# A nanobody against a loop-rich surface of flavoredoxin

The nanobody covered a patch of clostridial flavoredoxin built mostly from loops and bordered by short stretches of helix and strand. One side was rich in arginine and lysine, the other in aspartate and glutamate, with tyrosines and serines among them.

Target sequence: MREMKFSDMSKEMLEQLQRGAFITVKDKDGNTNTMTIAWGSIGYMWNKPIFTAMVRYSRYTYDIIERSNEFTVSFPINNDLKNELSICGRKSGRDIDKFKDCNLNPLESKNVDAPIIKECDLYMECKVVYKQEMNEDGFLDNNVKDKCYPDGDYHVLYYGEILSVYMND

Starting nanobody: QVQLQESGGGLVQPGGSLRLSCAASGSTSGIKITGWYRQVPGKERELVATIFYNGKTYFADSARGRFTISRGNAKNTVYLQMNNLKPEDTAVYYCWSKAEYYTSEATWGQGTQVTVSS

Computed backbone of the complex, before any changes:
């Protein structure tokens, strides 16, 4: 796998994000989950490269990331995983084993306990340095709030320092 | 299928309290999100409160601080405790639930009337 700067493939990561990527988390008890994300940001804050992950309160991933404060993001840039992204977005890891049901193979990551997903191409390893619970009063555009949060299932924003970015060739 | 049955509505004076119940039956183990909407005739329904399978809750501004939402011991009943009721809280209260994320498909109860008369 080839190491790169967090900015080297940022366009490709952000384009793939709109079609889905996998956030993967693991706590100290070994509870592991992956979940589809389609929203987030790549930025530079606190003199660190940052990926801002968004996880709703209702998700099993929320339960795990709150304990671990670490995650990976696996991007299927060159591999069509549309069906797997749909399942991992719609279903809960409390109900099914997403790795078995989607034939996704966890691989050991380099800097964090959370695994990466073998079937993807581009990987990001993150350690959370700051989190922010979304406050509905922050929505100045009520159409965004009403469309995205009709059930009151707001996100927590996890600002993850990007420790490593690497790619399969 | 999941079926939802509301109960606990009624007539109450301003400042009073009511406890609404939402009993789920059928294939209830997959429920991820349960909540309450309310509707005044001729107006759009509005979200009141939500409880998620992991115990996290959400409250609309109109309910925050006055209402609480909880799950019963058997996990198939959700309660909405409404305190310090105001005439503006008069509505039909609907329980609803969802079994998948990112779906518009919800199961709804038949509704229970809450009337707060001055």
């Amino acid at each position: 796998m080839r190491e790169m700067k967090f900015s080297d493939m940022s366009k490709e990561m952000l384009e793939q994000l709109q079609r889905g990527a996998f956030i993967t988390v693991k706590d100290k008890d070994g509870n592991t989950n992956t979940m589809t994300i389609a929203w987030g940001s790549i930025g530079y804050m606190w003199n660190k490269p940052i990926f801002t992950a968004m996880v709703r309160y209702s998700r099993y991933t929320y339960d795990i990331i709150e304990r671990s404060n670490e995650f990976t993001v696996s991007f299927p840039i060159n591999n069509d995983l549309k069906n797997e992204l749909s399942i991992c977005g719609r279903k809960s890891g409390r109900d099914i084993d997403k790795f078995k049901d989607c034939n996704l193979n966890p691989l050991e990551s380099k800097n964090v306990d959370a695994p990466i997903i073998k079937e993807c191409d581009l990987y990001m390893e993150c350690k959370v340095v700051y989190k922010q619970e979304m406050n509905e009063d922050g929505f100045l555009d009520n159409n965004v709030k009403d469309k995205c949060y009709p059930d009151g299932d707001y996100h927590v924003l996890y600002y993850g320092e990007i420790l490593s970015v690497y790619m399969n060739d | 299928q999941v079926q939802l049955q509301e109960s606990g509505g009624g007539l109450v004076q301003p400042g009073g309290s009511l406890r609404l119940s939402c009993a789920a039956s059928g294939s209830t183990s997959g429920i991820k999100i349960t909540g309450w909407y309310r509707q005044v005739p001729g107006k759009e329904r509005e979200l009141v409160a939500t409880i998620f399978y992991n115990g996290k809750t959400y409250f609309a501004d109109s309910a925050r601080g006055r209402f609480t939402i909880s799950r019963g011991n058997a996990k198939n009943t959700v309660y909405l405790q409404m305190n310090n009721l105001k005439p503006e809280d008069t509505a039909v209260y609907y329980c609803w639930s969802k079994a998948e994320y990112y779906t518009s498909e919800a199961t709804w109860g038949q509704g229970t009337q809450v009337t707060v008369s001055s």

Residues are numbered sequentially along each chain, without an antibody numbering scheme. All structures and outcomes here were computed, and none was checked by experiment.

In the starting model, the nanobody's CDR2 lay against target Tyr57 and Ser58. CDR1 and CDR3 reached the target's basic stretch from Arg90 to Arg94, while framework, CDR2 and CDR3 residues met its acidic loop around Asp151 and Asp153. Each round applied substitutions to the working design, the best sequence up to that point, and was judged against it.

## The acidic loop and its neighbors

Round 1 combined Thr50Lys and Lys56Trp in CDR2. Thr50 had hydrogen-bonded to the backbone of target Asp151, and Lys56 had rested against target Tyr57 and Tyr62. The pair was predicted to impair binding severely. The model could not place the variant reliably, so crowding by the larger side chains was only a possibility.

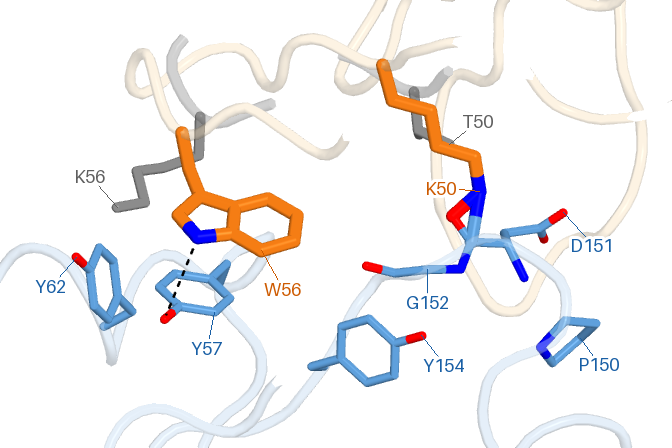
Thr50Lys and Lys56Trp near target Tyr57, Tyr62 and Asp151, with old side chains gray, new ones orange and target residues blue. Here and below, any dashes link polar atoms that lie close in one sampled model; the description keeps to bonds found in a majority of the models.

Round 2 made Lys98Gly and Tyr102Asn in CDR3, where Lys98 had formed a salt bridge with target Asp151 and Tyr102 had touched target Arg56 and Gly89. Predicted affinity decreased sharply, and no trustworthy pose emerged. Losing a positive charge beside the acidic loop may have contributed, as may glycine's flexibility or the missing ring.

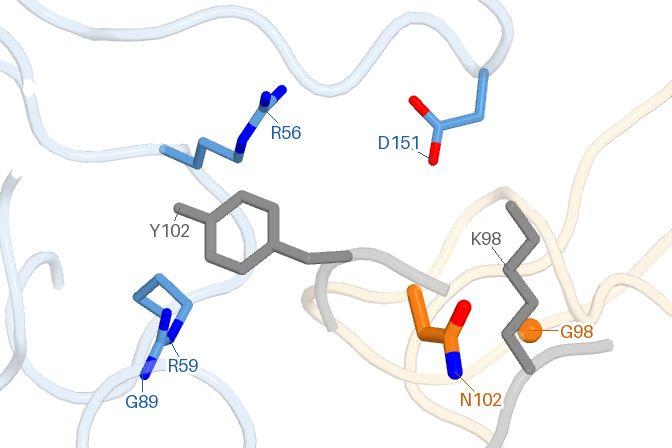
Lys98Gly and Tyr102Asn with target Arg56, Gly89 and Asp151.

Round 3 paired Lys98Arg with Tyr101Phe. Lys98 had bridged to target Asp151, while Tyr101 had lain against target Ser58, Arg59, Lys91 and Ser92, hydrogen-bonding to the backbones of Ser58 and Arg90. The calculation favored this variant, and it became the working design. Arg98 engaged both target Asp151 and Asp153, as a broad guanidinium group can, and Phe101 settled on target Gly89 and Arg90. Binder Lys56 also gained a salt bridge to target Glu133. Better charge pairing was a plausible reason, though neither substitution was tested alone.

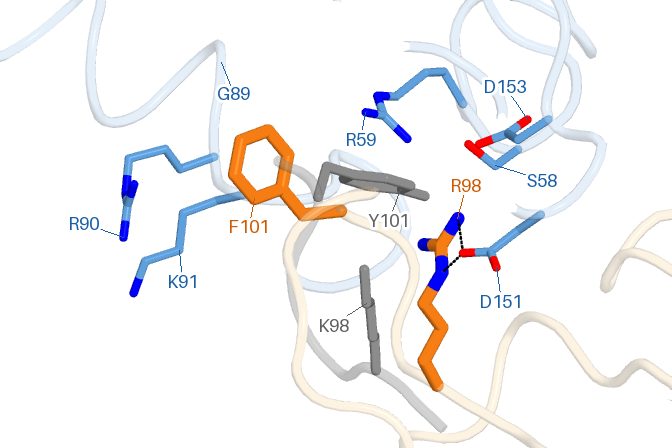
Lys98Arg and Tyr101Phe with target Gly89, Arg90, Asp151 and Asp153.

## CDR3 along the basic patch

Round 4 introduced Tyr58Phe, Glu100Gln and Tyr102Leu. Binder Tyr58 had hydrogen-bonded to target Glu136, Glu100 had nestled among target Ser58, Arg59 and Ser92 with a salt bridge to Arg94, and Tyr102 had leaned on target Arg56. The variant was predicted to bind more weakly. Leu102 kept its contact, but Phe58 lost the hydrogen bond and Gln100 only grazed target Arg90. The missing hydroxyl and negative charge were the likeliest costs.

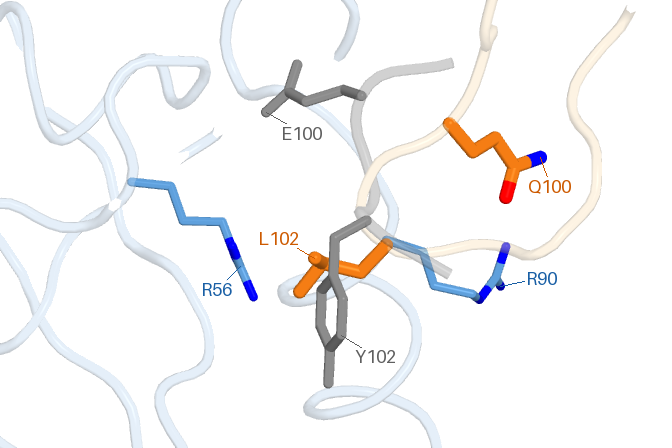
Glu100Gln and Tyr102Leu with target Arg56 and Arg90, the old binder superimposed on the new pose.

In round 5, Tyr53Asn and Tyr102Gln replaced rings that had lain against target Arg94 and Arg56, respectively. The change was predicted to destabilize the complex. Asn53 found no lasting partner, Gln102 merely brushed target Gly89, and binder Arg98 lost its bridge to target Asp153. The amides probably offered the arginines less surface to rest on.

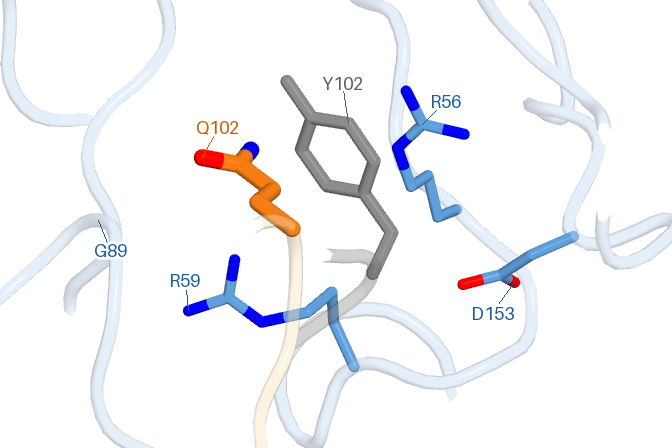
Tyr102Gln with target Arg56, Arg59, Gly89 and Asp153.

Round 6 tried Phe101Tyr and Tyr102Asp. Phe101 had contacted target Gly89 and Arg90, and Tyr102 had contacted target Arg56. Predicted affinity decreased. Tyr101 spread over target Arg59 and Arg90 through Ser92, but Asp102 made no stable contact, and binder Arg98 again let go of target Asp153. Despite its complementary charge, aspartate may have been too short to stand in for the ring.

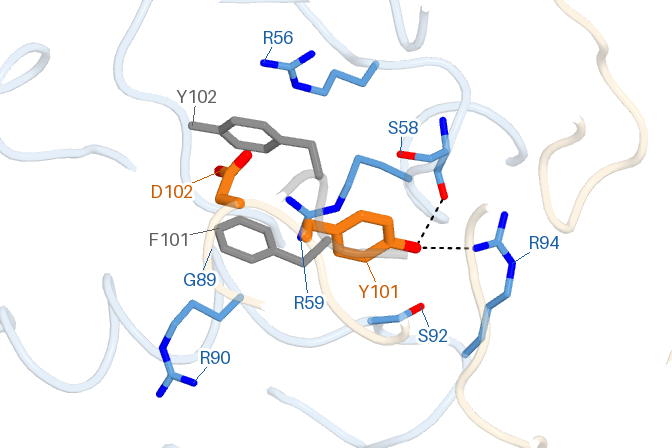
Phe101Tyr and Tyr102Asp with target Arg56, Arg59, Arg90 and Ser92.

## CDR2 and the flank of CDR3

Round 7 brought Thr50Ile and Tyr58Thr. Thr50 had bonded to the backbone of target Asp151, while Tyr58 had bonded to target Glu136 and covered Gly152 and Tyr154. The calculation strongly disfavored the pair and gave no dependable arrangement of the complex. Isoleucine lacks a hydroxyl and threonine lacks tyrosine's reach, so both hydrogen bonds may have been lost.

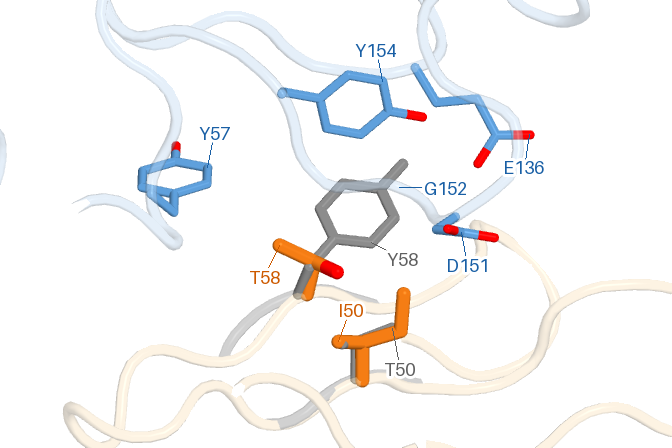
Thr50Ile and Tyr58Thr with target Glu136, Asp151, Gly152 and Tyr154.

Round 8 combined Tyr53Trp, at the contact with target Arg94, and Tyr58Asp, at the contacts with target Glu136, Gly152 and Tyr154. This nanobody was predicted to bind far more weakly, and its position was uncertain. Aspartate near target Glu136 could have been repelled, although the bulkier tryptophan could not be excluded as a cause.

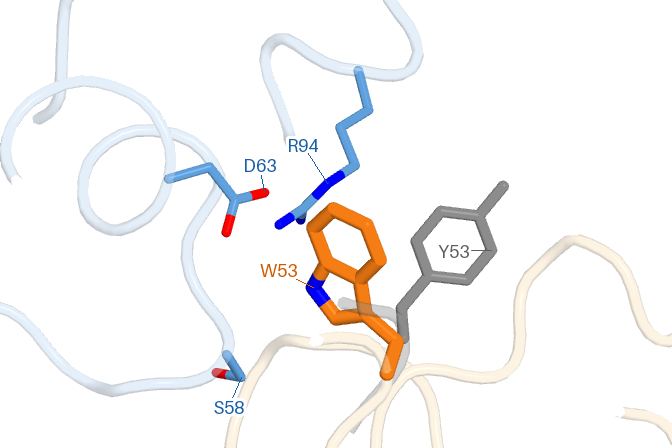
Tyr53Trp with target Ser58, Asp63 and Arg94.

Round 9 made Tyr53Leu, Thr103Asp and Ala106Arg. Of the old residues, only Tyr53 had a consistent partner, target Arg94. Together the substitutions were predicted to improve binding, and all three entered the working design. Leu53 still lay against Arg94, so that contact needed no aromatic ring. Asp103 stayed unengaged, Arg106 formed a salt bridge with target Asp151, and binder Arg64 regained one with target Glu136. Extra positive charge at the acidic loop was an attractive explanation, but its share was not isolated.

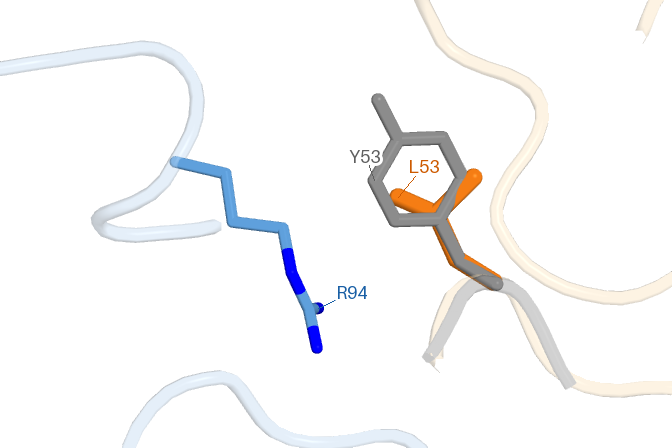
Tyr53Leu beside target Arg94.

Round 10 tested Tyr102Ile and Ser104Asp. Tyr102 had rested on target Arg56, whereas Ser104 had no regular contact. Predicted affinity was essentially unchanged, and the working design was kept. Ile102 moved to target Cys148 and Pro150, while Asp104 found no partner. The new nonpolar contacts may have roughly made up for the one lost.

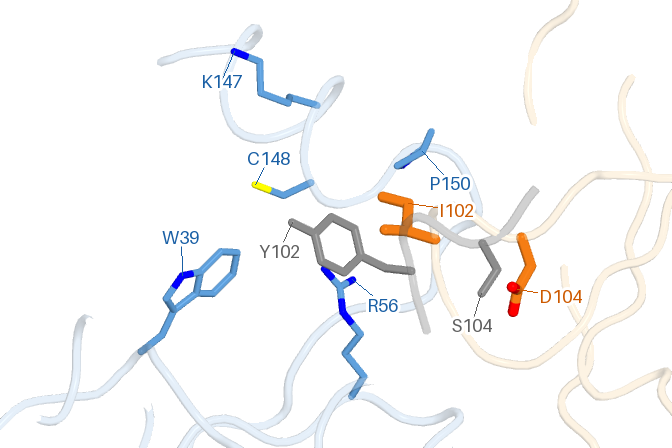
Tyr102Ile and Ser104Asp with target Arg56, Cys148 and Pro150.

Round 11 placed Tyr102Ile alongside Thr34Met and Glu105Pro. Tyr102 had touched target Arg56, but neither Thr34 nor Glu105 had steadily met the target. The combination was predicted to impair binding. Ile102 reached target Pro150 and the other two remained unengaged, so the contacts did not explain the loss. An effect on the nanobody's own shape was possible.

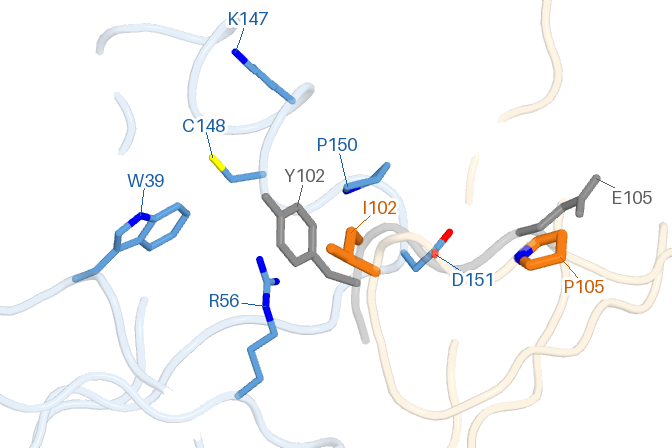
Tyr102Ile and Glu105Pro with target Arg56, Pro150 and Asp151.

## Rings and charge pairs across the interface

Round 12 introduced Tyr58Glu, Arg98Glu and Tyr102Lys. Tyr58 had engaged target Glu136, Gly152 and Tyr154, Arg98 had bridged target Asp151 and Asp153, and Tyr102 had met target Arg56. The set was predicted to destabilize the complex greatly, and no reliable pose was found. Each new side chain carried the same charge as a former partner, making repulsion a reasonable inference.

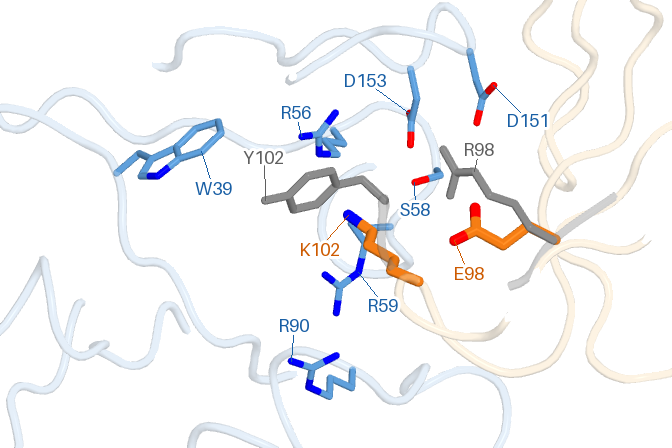
Arg98Glu and Tyr102Lys with target Arg56, Asp151 and Asp153, the variant superimposed on the earlier design's pose.

Round 13 combined Ile33Thr, Phe52Arg and Lys56Trp. Ile33 had touched target Ser58, and Phe52 had sat against target Tyr57, Ser58 and Asp153. Lys56 had run along target Tyr57 and paired with Glu133. Predicted affinity decreased steeply, with no placement secure enough to inspect. Losing the central ring or the lysine's charge could each have contributed.

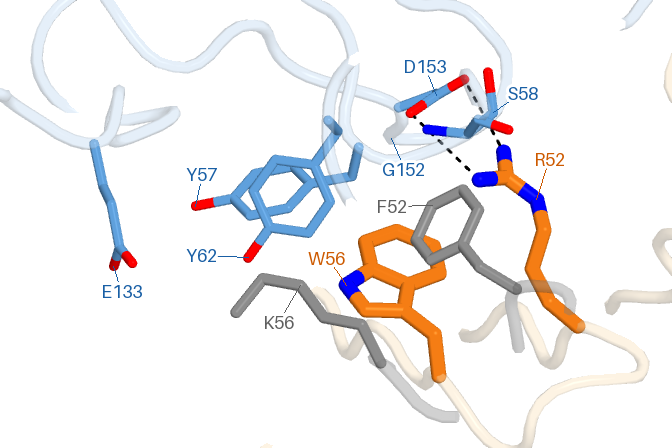
Phe52Arg and Lys56Trp with target Tyr57, Ser58, Glu133 and Asp153.

Round 14 made Tyr58Trp, Glu100Ile and Arg106Ser. Tyr58 had hydrogen-bonded to target Glu136, Glu100 had paired with target Arg59 and Arg94, and Arg106 had paired with target Asp151. The variant was heavily disfavored by the calculation. Trp58 still covered target Gly152 and Tyr154 but lost Glu136, Ile100 scarcely reached target Arg90, and Ser106 had no stable partner. Stripping polar interactions from both the acidic and basic sides probably accounted for the result.

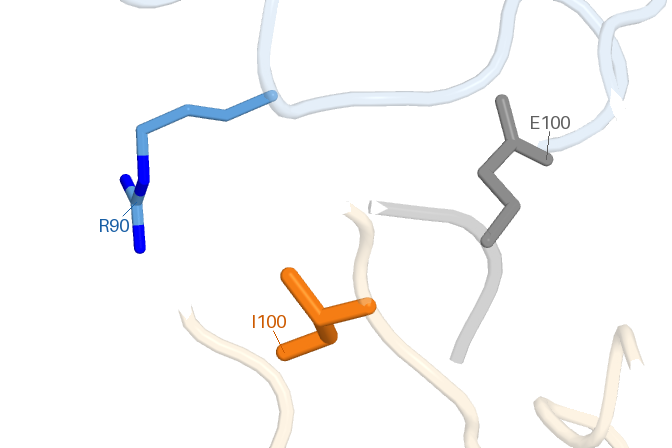
Glu100Ile near target Arg90, the old binder superimposed on the new pose.

## Around target Tyr57 and the rim of the site

Round 15 paired Phe52Asp with Phe101Tyr. Phe52 had contacted target Tyr57, Ser58 and Asp153, and Phe101 had lain on target Arg90. The pair was predicted to impair binding greatly. Asp52 hydrogen-bonded to the backbone of target Ser58, and Tyr101 to those of target Gly89 and Arg90. However, Asp52 gave up target Tyr57 and sat close to the like charge of Asp153, which probably outweighed the new bonds.

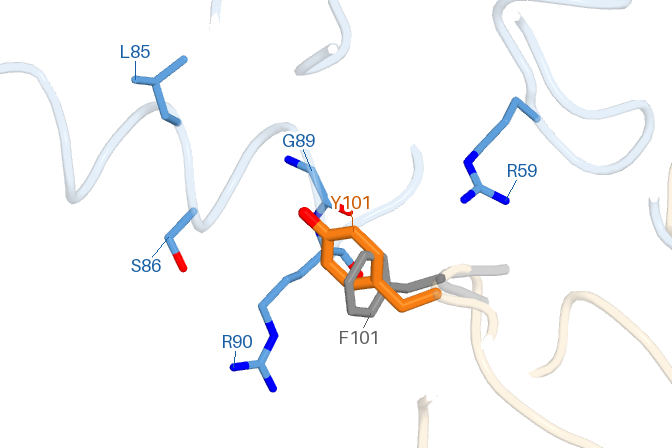
Phe101Tyr with target Arg59, Gly89 and Arg90.

Round 16 tried Ser29Gly and Phe52Tyr. Ser29 had only skimmed target Asp95, while Phe52 had fitted among target Tyr57, Ser58 and Asp153. The variant was predicted to bind much more weakly. Gly29 lost its faint contact, yet Tyr52 kept the ring's partners and added a hydrogen bond to the backbone of target Gly152, so the local contacts did not explain the drop. Elsewhere, binder Tyr37 lost its hydrogen bond to target Asp151. The added hydroxyl may have shifted the fit, or glycine may have loosened CDR1.

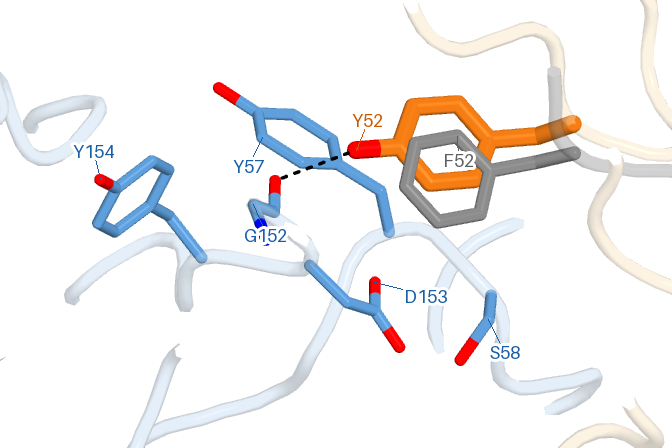
Phe52Tyr with target Tyr57, Ser58, Gly152 and Asp153.

Round 17 applied Thr34Met and Tyr102Ile, replacing a threonine with no consistent partner and the ring on target Arg56. The calculation disfavored the pair. Met34 stayed unengaged and Ile102 met target Pro150, as in round 11, so that round's proline was not required for a loss. Comparison with round 10 suggested either that Met34 carried a cost or that Asp104 had offset one from Ile102.

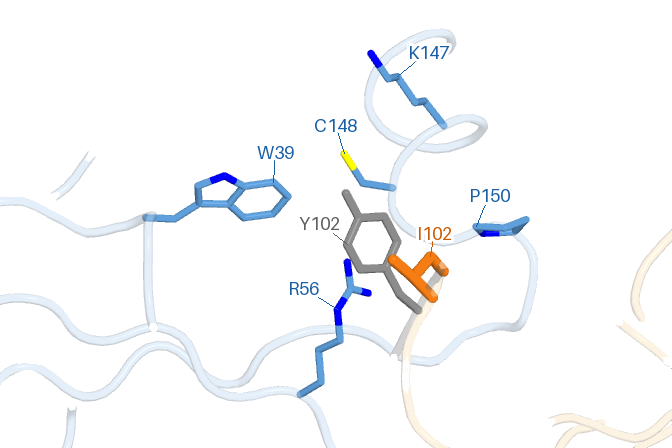
Tyr102Ile with target Trp39, Arg56, Cys148 and Pro150.

Round 18 combined Ser29Thr and Lys56Asn. Ser29 had brushed target Asp95, and Lys56 had lain along target Tyr57 with a salt bridge to Glu133. Predicted affinity decreased markedly. Thr29 kept the same light contact, whereas Asn56 exchanged the lysine's interactions for a hydrogen bond to target Tyr62. Binder Arg64 also lost its bridge to target Glu136. The loss of length and charge at position 56 seemed the likelier cause.

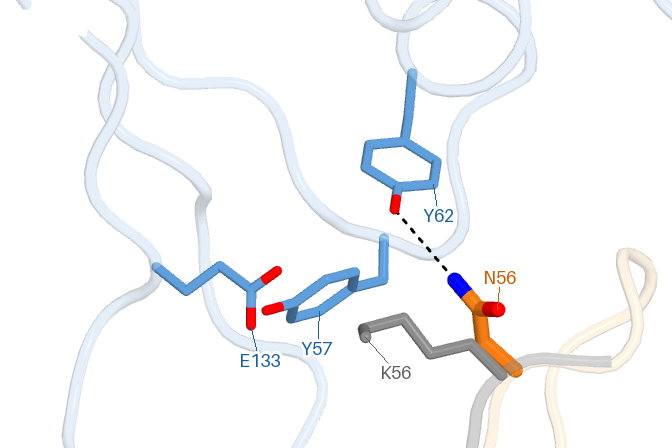
Lys56Asn with target Tyr57, Tyr62 and Glu133.

## The interface as a whole

The best design was the one from round 9, carrying Tyr53Leu, Lys98Arg, Tyr101Phe, Thr103Asp and Ala106Arg. It was predicted to bind far more tightly than the starting nanobody, with moderate confidence in the modelled interface.

Final nanobody: QVQLQESGGGLVQPGGSLRLSCAASGSTSGIKITGWYRQVPGKERELVATIFLNGKTYFADSARGRFTISRGNAKNTVYLQMNNLKPEDTAVYYCWSRAEFYDSERTWGQGTQVTVSS

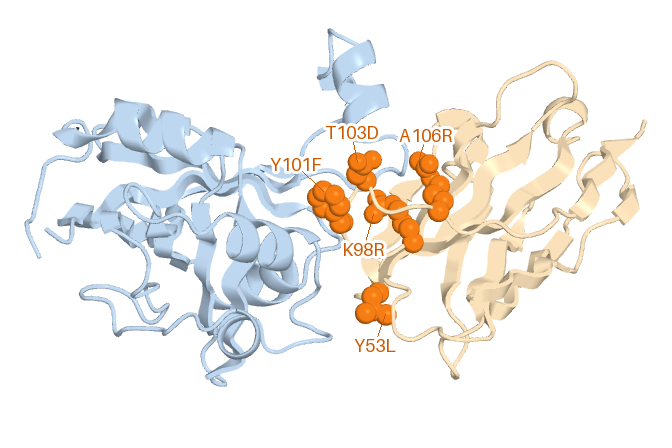
The final complex, with the target pale blue, the binder pale orange and side chains that differ from the start as orange spheres.

Because substitutions always came in groups, the preferences at single positions remained inferences. Above all, the predictions favored a binder that matched both charged regions of this surface. Arginines at binder positions 98 and 106 faced the target's Asp151 loop, and glutamate at 100 faced target Arg59 and Arg94.

In CDR2 they favored threonine at 50 for the target's Asp151 backbone and phenylalanine at 52 against target Tyr57 and Ser58. They also preferred a long, positive lysine at 56 reaching target Glu133, and tyrosine at 58, with a ring for packing and a hydroxyl for target Glu136. There was more latitude at binder position 53, where leucine or tyrosine could lie on target Arg94, and at 101, where either phenylalanine or tyrosine met the basic patch. Tyrosine remained the safest choice at 102.

The calculations disfavored variants that put acidic residues at binder positions 52, 58 or 98, removed the charge at 56, 98 or 100, or placed an amide or charged side chain at 102. A new hydrogen bond alone was no sign of tighter predicted binding, particularly when it came at the expense of existing packing or a salt bridge.